Single substitutions in an antibody Fv designed against a bacterial Fe(2+)-trafficking protein

The target was an Fe(2+)-trafficking protein from Gemmatimonadota, possibly a single domain of it.

Target sequence: MSTPFTCQRCGKSGGGRVERPPFPHELGRRIIEEICSICWEDWKRRQMLLINHFGLRMHDPAARDFLYKEVRRYLFAEGGSPTSIDPSQEGSVSWPQS

Starting Fv: VH: QVQLQESGAELVRPGASVKLSCKASGYTFTNYSMNWVKQRPGQGLEWIGNIYMGNGNTNYNQKFKDKATLTVDKSSNTAYIQLSSPTSEDSAVYYCTRLYLEEIYWGQGTTLTVSA VL: DIQLTQSPALMSASPGEKVTMTCSASSSVLLIYWYQQKPRSSPKPWIYLTDDLASGVPARFSGSGSGTSYSLTISSMEAEDAATYYCQQLDDYPRTFGGGTKLELK

Folding the sequences together gives this model.
Amino acid sequence: MSTPFTCQRCGKSGGGRVERPPFPHELGRRIIEEICSICWEDWKRRQMLLINHFGLRMHDPAARDFLYKEVRRYLFAEGGSPTSIDPSQEGSVSWPQS
Amino acid sequence: QVQLQESGAELVRPGASVKLSCKASGYTFTNYSMNWVKQRPGQGLEWIGNIYMGNGNTNYNQKFKDKATLTVDKSSNTAYIQLSSPTSEDSAVYYCTRLYLEEIYWGQGTTLTVSA
Amino acid sequence: DIQLTQSPALMSASPGEKVTMTCSASSSVLLIYWYQQKPRSSPKPWIYLTDDLASGVPARFSGSGSGTSYSLTISSMEAEDAATYYCQQLDDYPRTFGGGTKLELK
């Protein structure tokens, strides 16, 4: 008998799952295995906030690295607290260092 | 209430530089970027670029980097697009738009006609 | 650049028909936005974040998809739904649009 799925972010059991790896990065596999669809939807909104707030260009390796660090912080509670963002303020090519 | 009011229709000769404007109201102008979009008659939408109103930083679609120059006047809450050396290919409607999360607003568009 | 390909470019539907149009990305994107445009009007925000309807959009509209394949669905066509629909990605610069799907009332 398999263990029921439990989301590592919210702690709820039996929730919907993310169907495809959202990234080719190792984090994509972790999301499929560990995160429910509701928490993944929360991340999607936060990703757009980060992109808009900091003016991220996802072809830039530094911007991708920053985003992956935020995935770890936001979904997996790894590497410190999620970046604090004022959602009323868009636009910067600078983002915080961890 | 957020409004983006664009300048009126323009008719220019080929090669005569032209500057179109987008005046924003109803929000703190310097907190957001302004995006510009081109639509040729009967055609789809092309993203030209954006400008961050707070620091003046720009991102251009490579296709338009030698055609368009984006600027801002913070004192009048107005964004501008300047088109260099217009040709008939530049005849289009030009939109300004604020593309931020679920708060997306479009101007009414400015029709530019480049006469032969 | 991330290219978005919308299919079909042109379609017709009778009142009450289910309508589905697609937006395919040349590389994986996380989220897609949809706009409705009628003649002589600016594009209107229609669907945010792949599946969140903009304010005032009828519940017969829905969005779905992930990765490289996204869709907009109308569960039951109405005359007012005749328009051109564009998808856009904001994951990367340039912030590209699809070529549009023109939906006509049959």
């Amino acid at each position: 008998m398999s263990t029921p799925f439990t989301c590592q972010r919210c702690g709820k059991s039996g929730g919907g799952r993310v169907e495809r790896p959202p990234f080719p990065h190792e984090l994509g596999r972790r999301i499929i295995e560990e995160i429910c669809s509701i928490c993944w939807e929360d991340w999607k909104r936060r990703q757009m906030l980060l992109i808009n707030h900091f003016g991220l260009r996802m072809h830039d390796p530094a911007a991708r690295d920053f985003l992956y660090k935020e995935v770890r912080r936001y979904l997996f509670a790894e590497g410190g607290s999620p970046t604090s963002i004022d959602p009323s303020q868009e636009g910067s090519v600078s983002w915080p260092q961890s | 209430q957020v409004q983006l009011q664009e300048s009126g229709a323009e008719l220019v000769r080929p090669g005569a530089s032209v500057k179109l404007s987008c005046k924003a109201s109803g929000y703190t102008f310097t907190n957001y970027s302004m995006n510009w979009v081109k639509q040729r008659p009967g055609q789809g939408l092309e993203w030209i670029g954006n400008i961050y109103m707070g620091n003046g930083n720009t991102n251009y679609n490579q296709k338009f980097k030698d055609k368009a120059t984006l600027t801002v006047d913070k004192s009048s809450n107005t964004a501008y697009i300047q088109l260099s050396s217009p040709t008939s290919e530049d005849s289009a409607v030009y939109y300004c738009t604020r593309l931020y999360l679920e708060e997306i607003y479009w101007g009414q568009g400015t029709t530019l006609t480049v006469s032969a | 650049d991330i290219q978005l390909t919308q299919s079909p470019a042109l379609m017709s539907a009778s009142p009450g028909e289910k309508v589905t149009m697609t937006c395919s990305a040349s590389s994986s994107v996380l989220l897609i936005y949809w706009y409705q445009q009628k003649p002589r009007s600016s594009p209107k925000p229609w669907i945010y974040l792949t599946d969140d309807l903009a304010s005032g959009v009828p519940a017969r509209f829905s969005g779905s998809g992930s990765g490289t394949s996204y869709s907009l669905t109308i569960s039951s066509m109405e005359a007012e739904d005749a328009a051109t629909y564009y998808c856009q990605q904001l994951d990367d610069y340039p912030r590209t649009f699809g070529g549009g799907t023109k939906l006509e009332l049959k």

The site comprised a helical surface, including Glu41, Lys44, Arg45, Met48, Leu49 and Asn52, and loops including Gly55 to His59 and Pro87 to Ser92. Binder residues carry the prefix H: (heavy chain) or L: (light chain), and target residues carry none. Numbering is sequential along each chain and follows no antibody scheme. All structures and outcomes were computed, and none was measured in an experiment. Each mutant was made from, and compared with, the incumbent, meaning the best design up to that point.

(1) The first mutant had serine in place of H:Asn31, a CDR-H1 residue that packed against Ser88 and Gln89 and hydrogen-bonded to the backbones of Ser88 and Glu90. With this substitution, the Fv was predicted to bind better, and the mutant became the incumbent. Serine kept both hydrogen bonds and gave up the Gln89 contact, while H:Tyr52 gained a bond to the Asn52 backbone. A smaller polar side chain may have fitted this loop more easily.

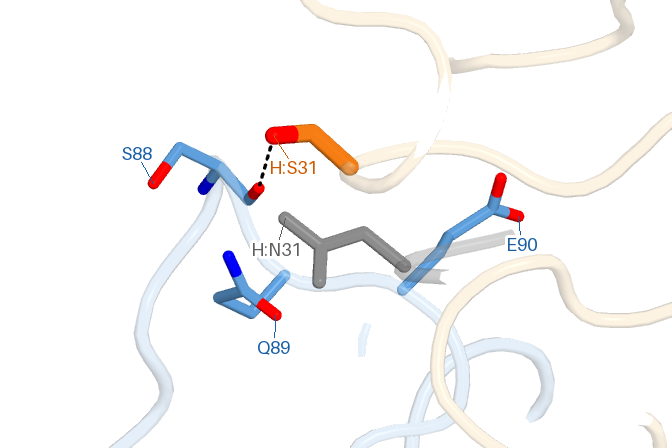
Serine in place of H:Asn31 near Ser88, Gln89 and Glu90, with the old side chain gray, the new one orange and target residues blue. These views use one predicted model apiece and draw its polar contacts as dashes; the text counts only contacts that most of the models share.

(2) Tyrosine was put in place of L:Arg95, which hydrogen-bonded to Asn52 from CDR-L3. This made predicted binding much weaker, and the incumbent stood. The mutant could not be placed reliably on the target, so its contacts were unknown. A rigid ring may have been a poor replacement for a long, flexible hydrogen-bond donor.

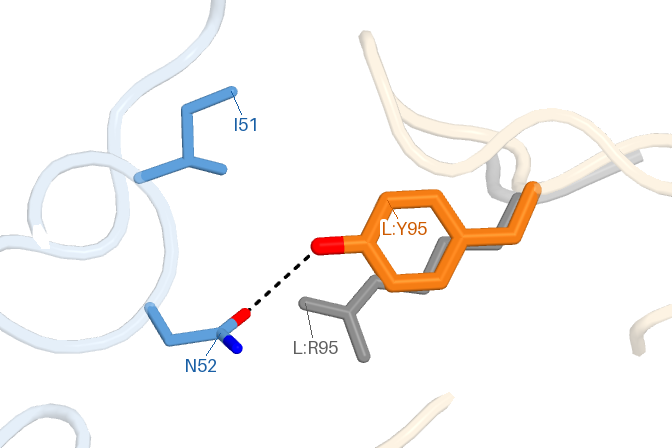
Tyrosine in place of L:Arg95, with Ile51 and Asn52.

(3) Threonine was put in place of L:Tyr93, a CDR-L3 residue lying against Gly55 and Leu56. Predicted affinity fell, and the substitution was dropped. Threonine only grazed Arg57 and His59, probably being too short to cover the loop as the ring had.

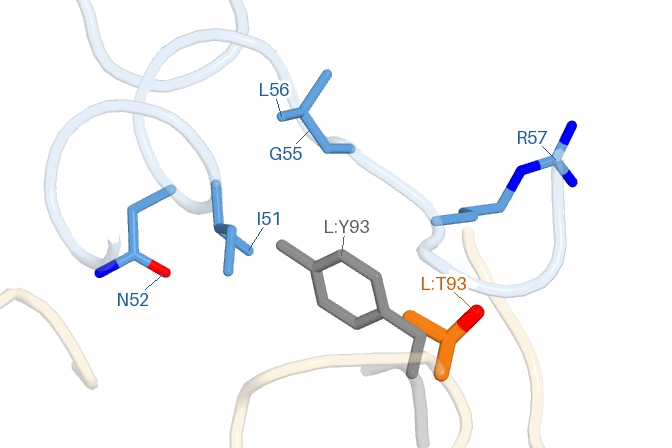
Threonine in place of L:Tyr93, with Gly55, Leu56 and Arg57.

(4) Methionine was put in place of L:Leu30, which rested on Trp40 and Lys44 from CDR-L1. The resulting Fv was expected to bind worse and was not kept. Methionine retained both partners and also reached Phe23 and Gln47, although H:Ser31 stopped packing on Ser88. The wider reach evidently brought no benefit, and the contacts did not clearly explain the decline.

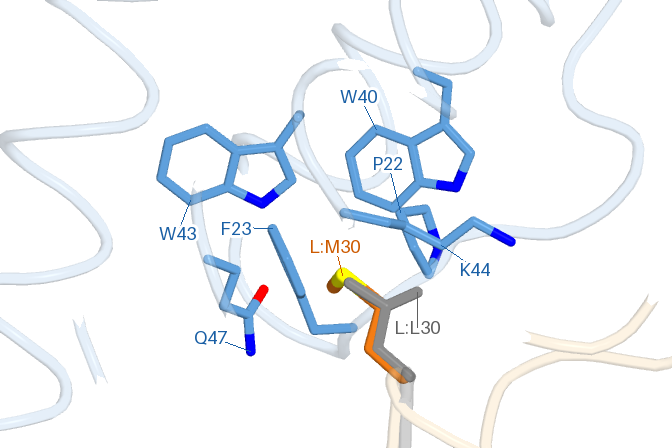
Methionine in place of L:Leu30, with Phe23, Trp40, Lys44 and Gln47.

(5) Isoleucine was put in place of H:Leu101, a CDR-H3 residue packed against Arg45, Met48 and Leu49. This made computed binding stronger, and the mutant became the incumbent. Isoleucine touched the same residues, while L:Asp51 gained a salt bridge to Lys44 and L:Leu30 moved from Trp40 toward Phe23 and Gln47. Branching closer to the backbone may have seated the loop better on this largely nonpolar patch.

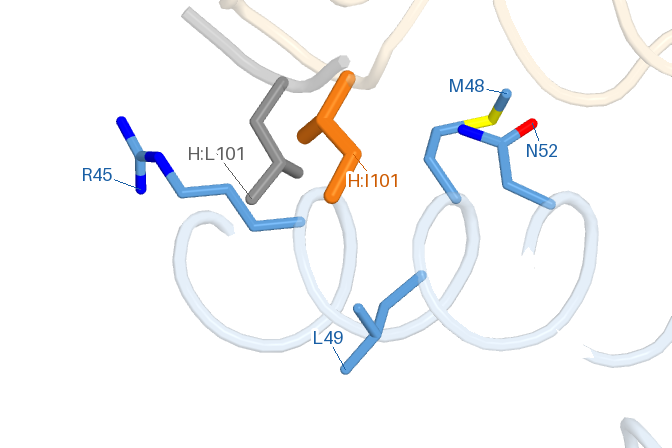
Isoleucine in place of H:Leu101, with Arg45, Met48 and Leu49.

(6) Tyrosine was put in place of L:Asp52, which formed salt bridges from CDR-L2 to Lys44 and Arg45 but also lay near the like-charged Glu41. Modelled affinity weakened, so the aspartate stayed. Tyrosine packed against Glu41 and hydrogen-bonded to it. Relief of the repulsion apparently did not make up for the lost salt bridges.

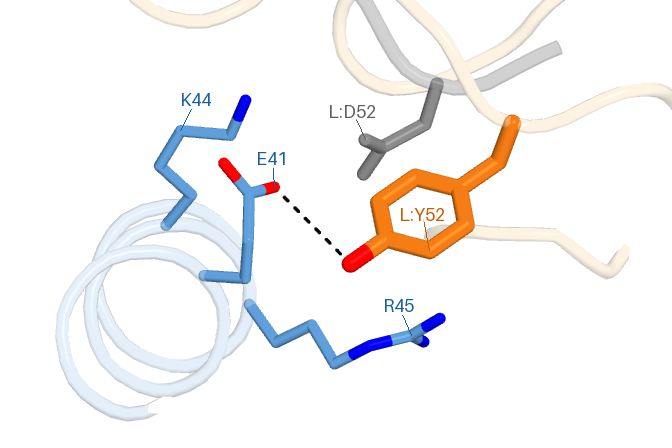
Tyrosine in place of L:Asp52, with Glu41, Lys44 and Arg45.

(7) Leucine was put in place of H:Tyr100, a CDR-H3 residue that packed against Asn52, His53 and Glu90 and hydrogen-bonded to His53. With leucine there, the Fv was predicted to bind far worse, and the incumbent was retained. Leucine made only marginal contact with Asn52 and Glu90, and H:Ser31 and H:Ser33 lost hydrogen bonds to Ser88 and Glu90. The tyrosine probably bridged the helix and this loop, supporting the polar contacts around it.

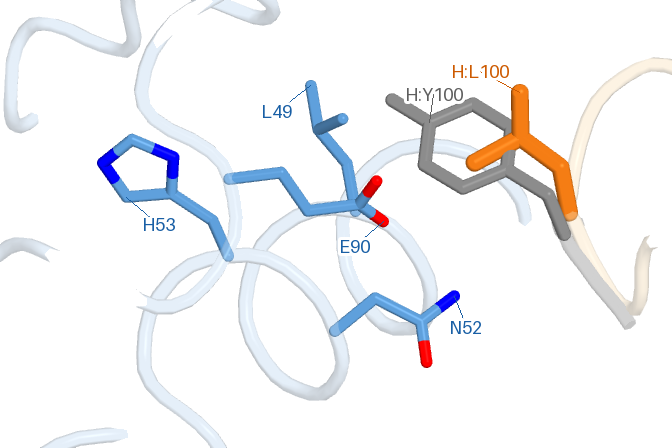
Leucine in place of H:Tyr100, with Asn52, His53 and Glu90.

(8) Glycine was put in place of H:Ile101, which covered Arg45, Met48 and Leu49. This made expected binding much weaker, and isoleucine was kept. Glycine offered only a backbone hydrogen bond to Asn52, while H:Ser31 lost its bonds to Ser88 and Glu90, and L:Asp52 its salt bridge to Lys44. Removing the side chain likely left the nonpolar patch unfilled and loosened the loop.

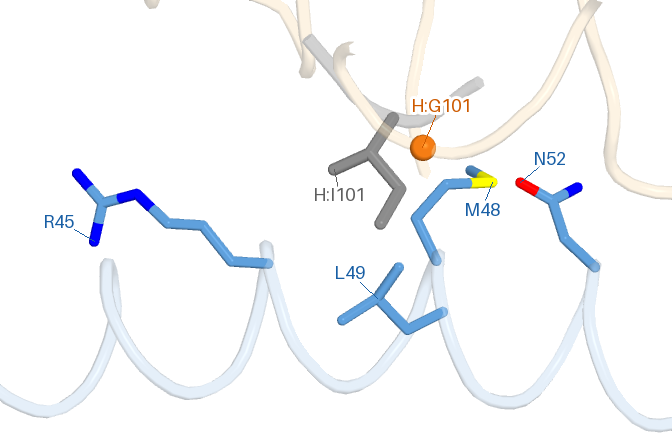
Glycine in place of H:Ile101, with Arg45, Met48, Leu49 and Asn52.

(9) Tryptophan was put in place of L:Tyr33, a CDR-L1 residue in faint contact with Met48. Computed affinity declined, and the mutant was set aside. The larger ring packed against Met48, and L:Arg95 gained a hydrogen bond to Asn52. These gains did not account for the result, though crowding around Met48 was one possibility.

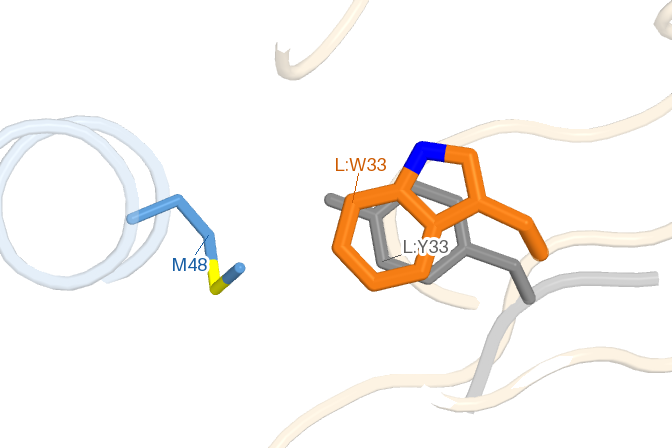
Tryptophan in place of L:Tyr33, with Met48.

(10) Arginine was put in place of L:Leu49, a CDR-L2 residue that packed against Lys44 and hydrogen-bonded to it through its own backbone. The Fv was then predicted to bind far worse, leaving the incumbent unchanged. The binder shifted on the target, the Lys44 contacts of this position disappeared, and arginine lay against Arg45. Repulsion between the positive charges probably added to the cost of losing the leucine's fit.

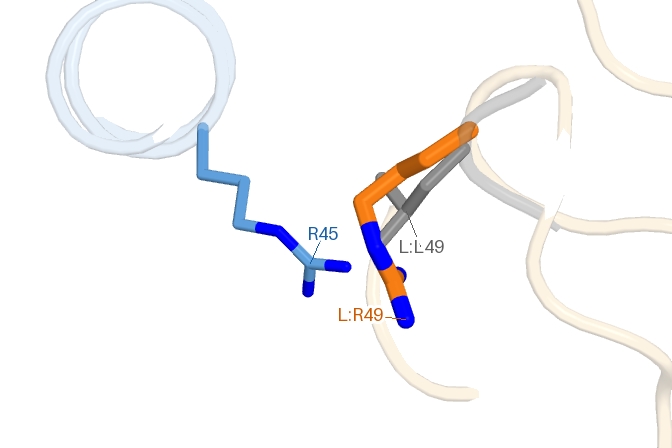
Arginine in place of L:Leu49, with Arg45, the old binder being superposed on the new pose.

(11) Serine was put in place of L:Leu90, which packed against Met48 from CDR-L3. This made modelled binding much weaker, and the leucine stayed. Serine scarcely reached Met48 or Ile51. A small polar group presumably could not bury the methionine as leucine had.

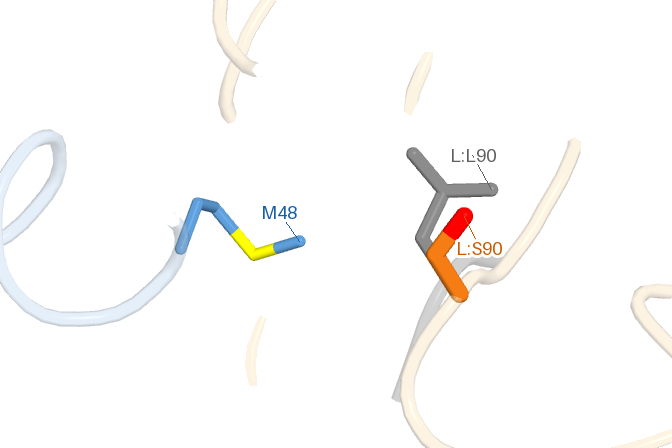
Serine in place of L:Leu90, with Met48.

(12) Isoleucine was put in place of L:Leu49, the residue that packed on Lys44 and bonded to it through the backbone. Predicted affinity dropped sharply, and the substitution was not adopted. Isoleucine packed against Lys44 and Arg45, but the backbone hydrogen bond was lost, as were the salt bridges from L:Asp51 and L:Asp52 to Lys44. Since charge and size were unchanged, side-chain shape appeared to matter here. The same exchange had been favored at H:101, which showed how much its effect depended on the surroundings.

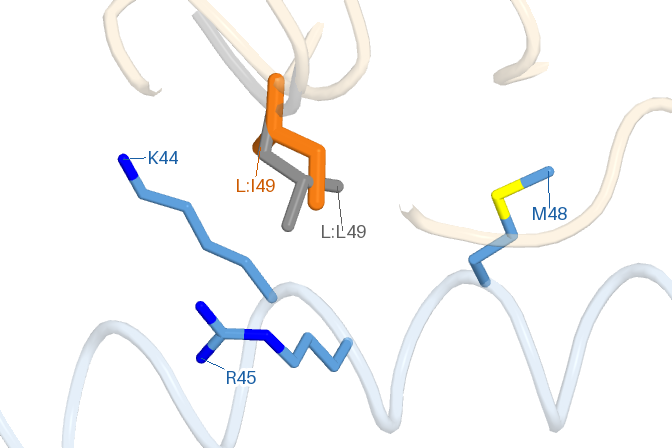
Isoleucine in place of L:Leu49, with Lys44, Arg45 and Met48.

(13) Tyrosine was put in place of L:Leu49, again replacing the leucine that lay against Lys44. With this substitution, the Fv was expected to bind worse, and the incumbent stood. The ring packed against Arg45 instead, and H:Glu102 lost its salt bridge to that arginine. Like arginine and isoleucine, tyrosine forfeited the backbone bond to Lys44, suggesting that leucine best preserved the local geometry.

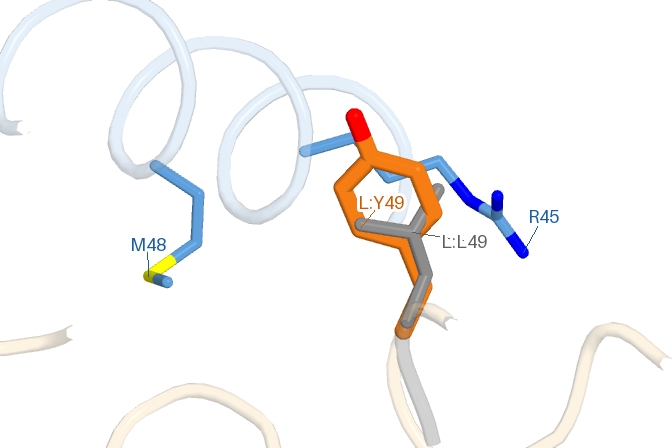
Tyrosine in place of L:Leu49, with Arg45 and Met48, the old binder being superposed on the new pose.

(14) Asparagine was put in place of L:Leu30, which by then touched Phe23, Gln47 and Met58. This made predicted binding essentially no different, and leucine was retained. Asparagine packed against Gln47 and hydrogen-bonded to it, perhaps offsetting the lost nonpolar contacts. Taken with the methionine mutant, this suggested that length mattered more here than polarity.

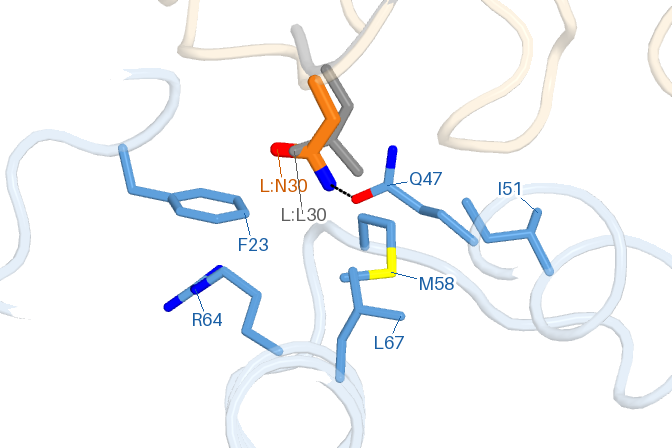
Asparagine in place of L:Leu30, with Phe23, Gln47 and Met58.

(15) Asparagine was put in place of L:Asp92, a CDR-L3 residue that packed against Arg57 and His59 and hydrogen-bonded to both the backbone and the side chain of His59. Computed affinity weakened, and the substitution was dropped. Asparagine merely packed against Met58. The carboxylate was probably the better hydrogen-bond acceptor, and its charge may have suited the nearby Arg57.

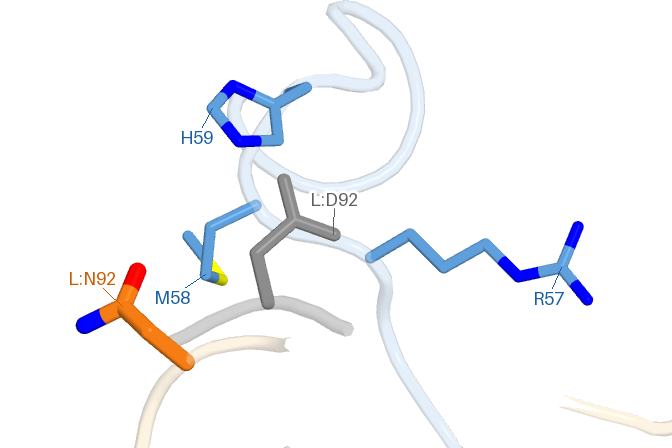
Asparagine in place of L:Asp92, with Arg57, Met58 and His59.

(16) Histidine was put in place of H:Tyr32, a CDR-H1 residue that only brushed Glu90. With histidine there, the Fv was predicted to bind better, and the mutant became the incumbent. Contact with Glu90 remained just as slight, so the interface offered no clear explanation.

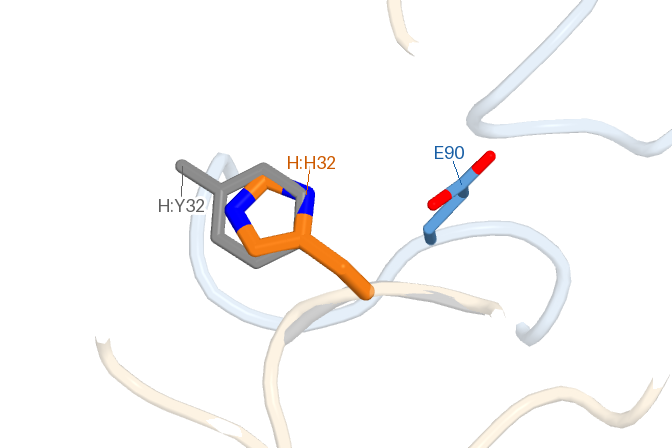
Histidine in place of H:Tyr32, with Glu90.

(17) Phenylalanine was put in place of L:Leu31, which packed against Lys44 and Met48 from CDR-L1. This made expected binding much weaker, and the leucine stayed. The ring kept both contacts and added Arg45, but L:Leu90 lost Met48, L:Leu30 lost Phe23, and L:Leu49 lost its backbone bond to Lys44. The extra bulk probably pushed these neighbors away from the target.

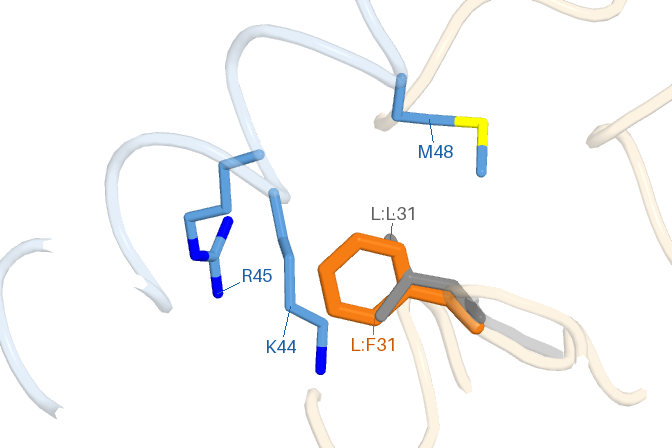
Phenylalanine in place of L:Leu31, with Lys44, Arg45 and Met48, the old binder being superposed on the new pose.

The best design overall was mutant 16, which carried H:Ser31, H:His32 and H:Ile101. It was predicted to bind far better than the starting Fv, and its interface was modelled with confidence.

Final Fv: VH: QVQLQESGAELVRPGASVKLSCKASGYTFTSHSMNWVKQRPGQGLEWIGNIYMGNGNTNYNQKFKDKATLTVDKSSNTAYIQLSSPTSEDSAVYYCTRLYIEEIYWGQGTTLTVSA VL: DIQLTQSPALMSASPGEKVTMTCSASSSVLLIYWYQQKPRSSPKPWIYLTDDLASGVPARFSGSGSGTSYSLTISSMEAEDAATYYCQQLDDYPRTFGGGTKLELK

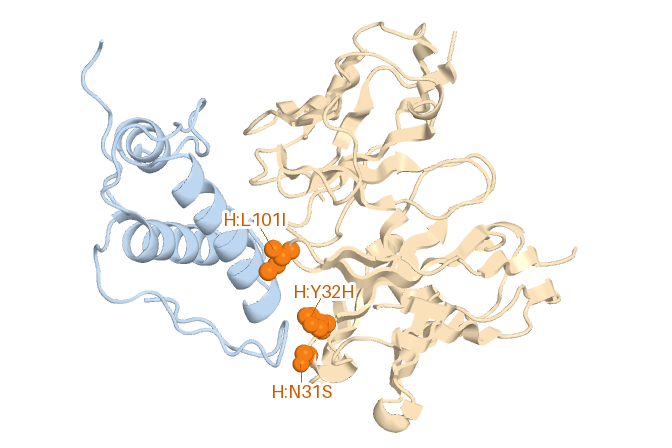
The whole final complex, with the target pale blue, the binder pale orange and the side chains that differ from the start as orange spheres.

On the helix, the predictions favored closely fitted aliphatic side chains around Met48 and Lys44: isoleucine at H:101 and leucines at L:31, L:49 and L:90. Acidic residues bordered this patch, with L:Asp51, L:Asp52 and H:Glu102 pairing with Lys44 or Arg45. Along the Arg57 loop, the models preferred a carboxylate at L:92 and an aromatic ring at L:93. Near Asn52 they preferred arginine to tyrosine at L:95. Around Glu90, they favored tyrosine at H:100, serine at H:31 and histidine at H:32, with H:Ser33 supplying hydrogen bonds. L:30 accepted either leucine or asparagine.

The predictions argued against shrinking the side chains at H:100, H:101 or L:90, removing the charge at L:52 or L:92, and placing a positive charge beside Arg45. They also disfavored each replacement tried for L:Leu49, and the larger or longer side chains tried at L:30, L:31 and L:33, even though these touched more of the target.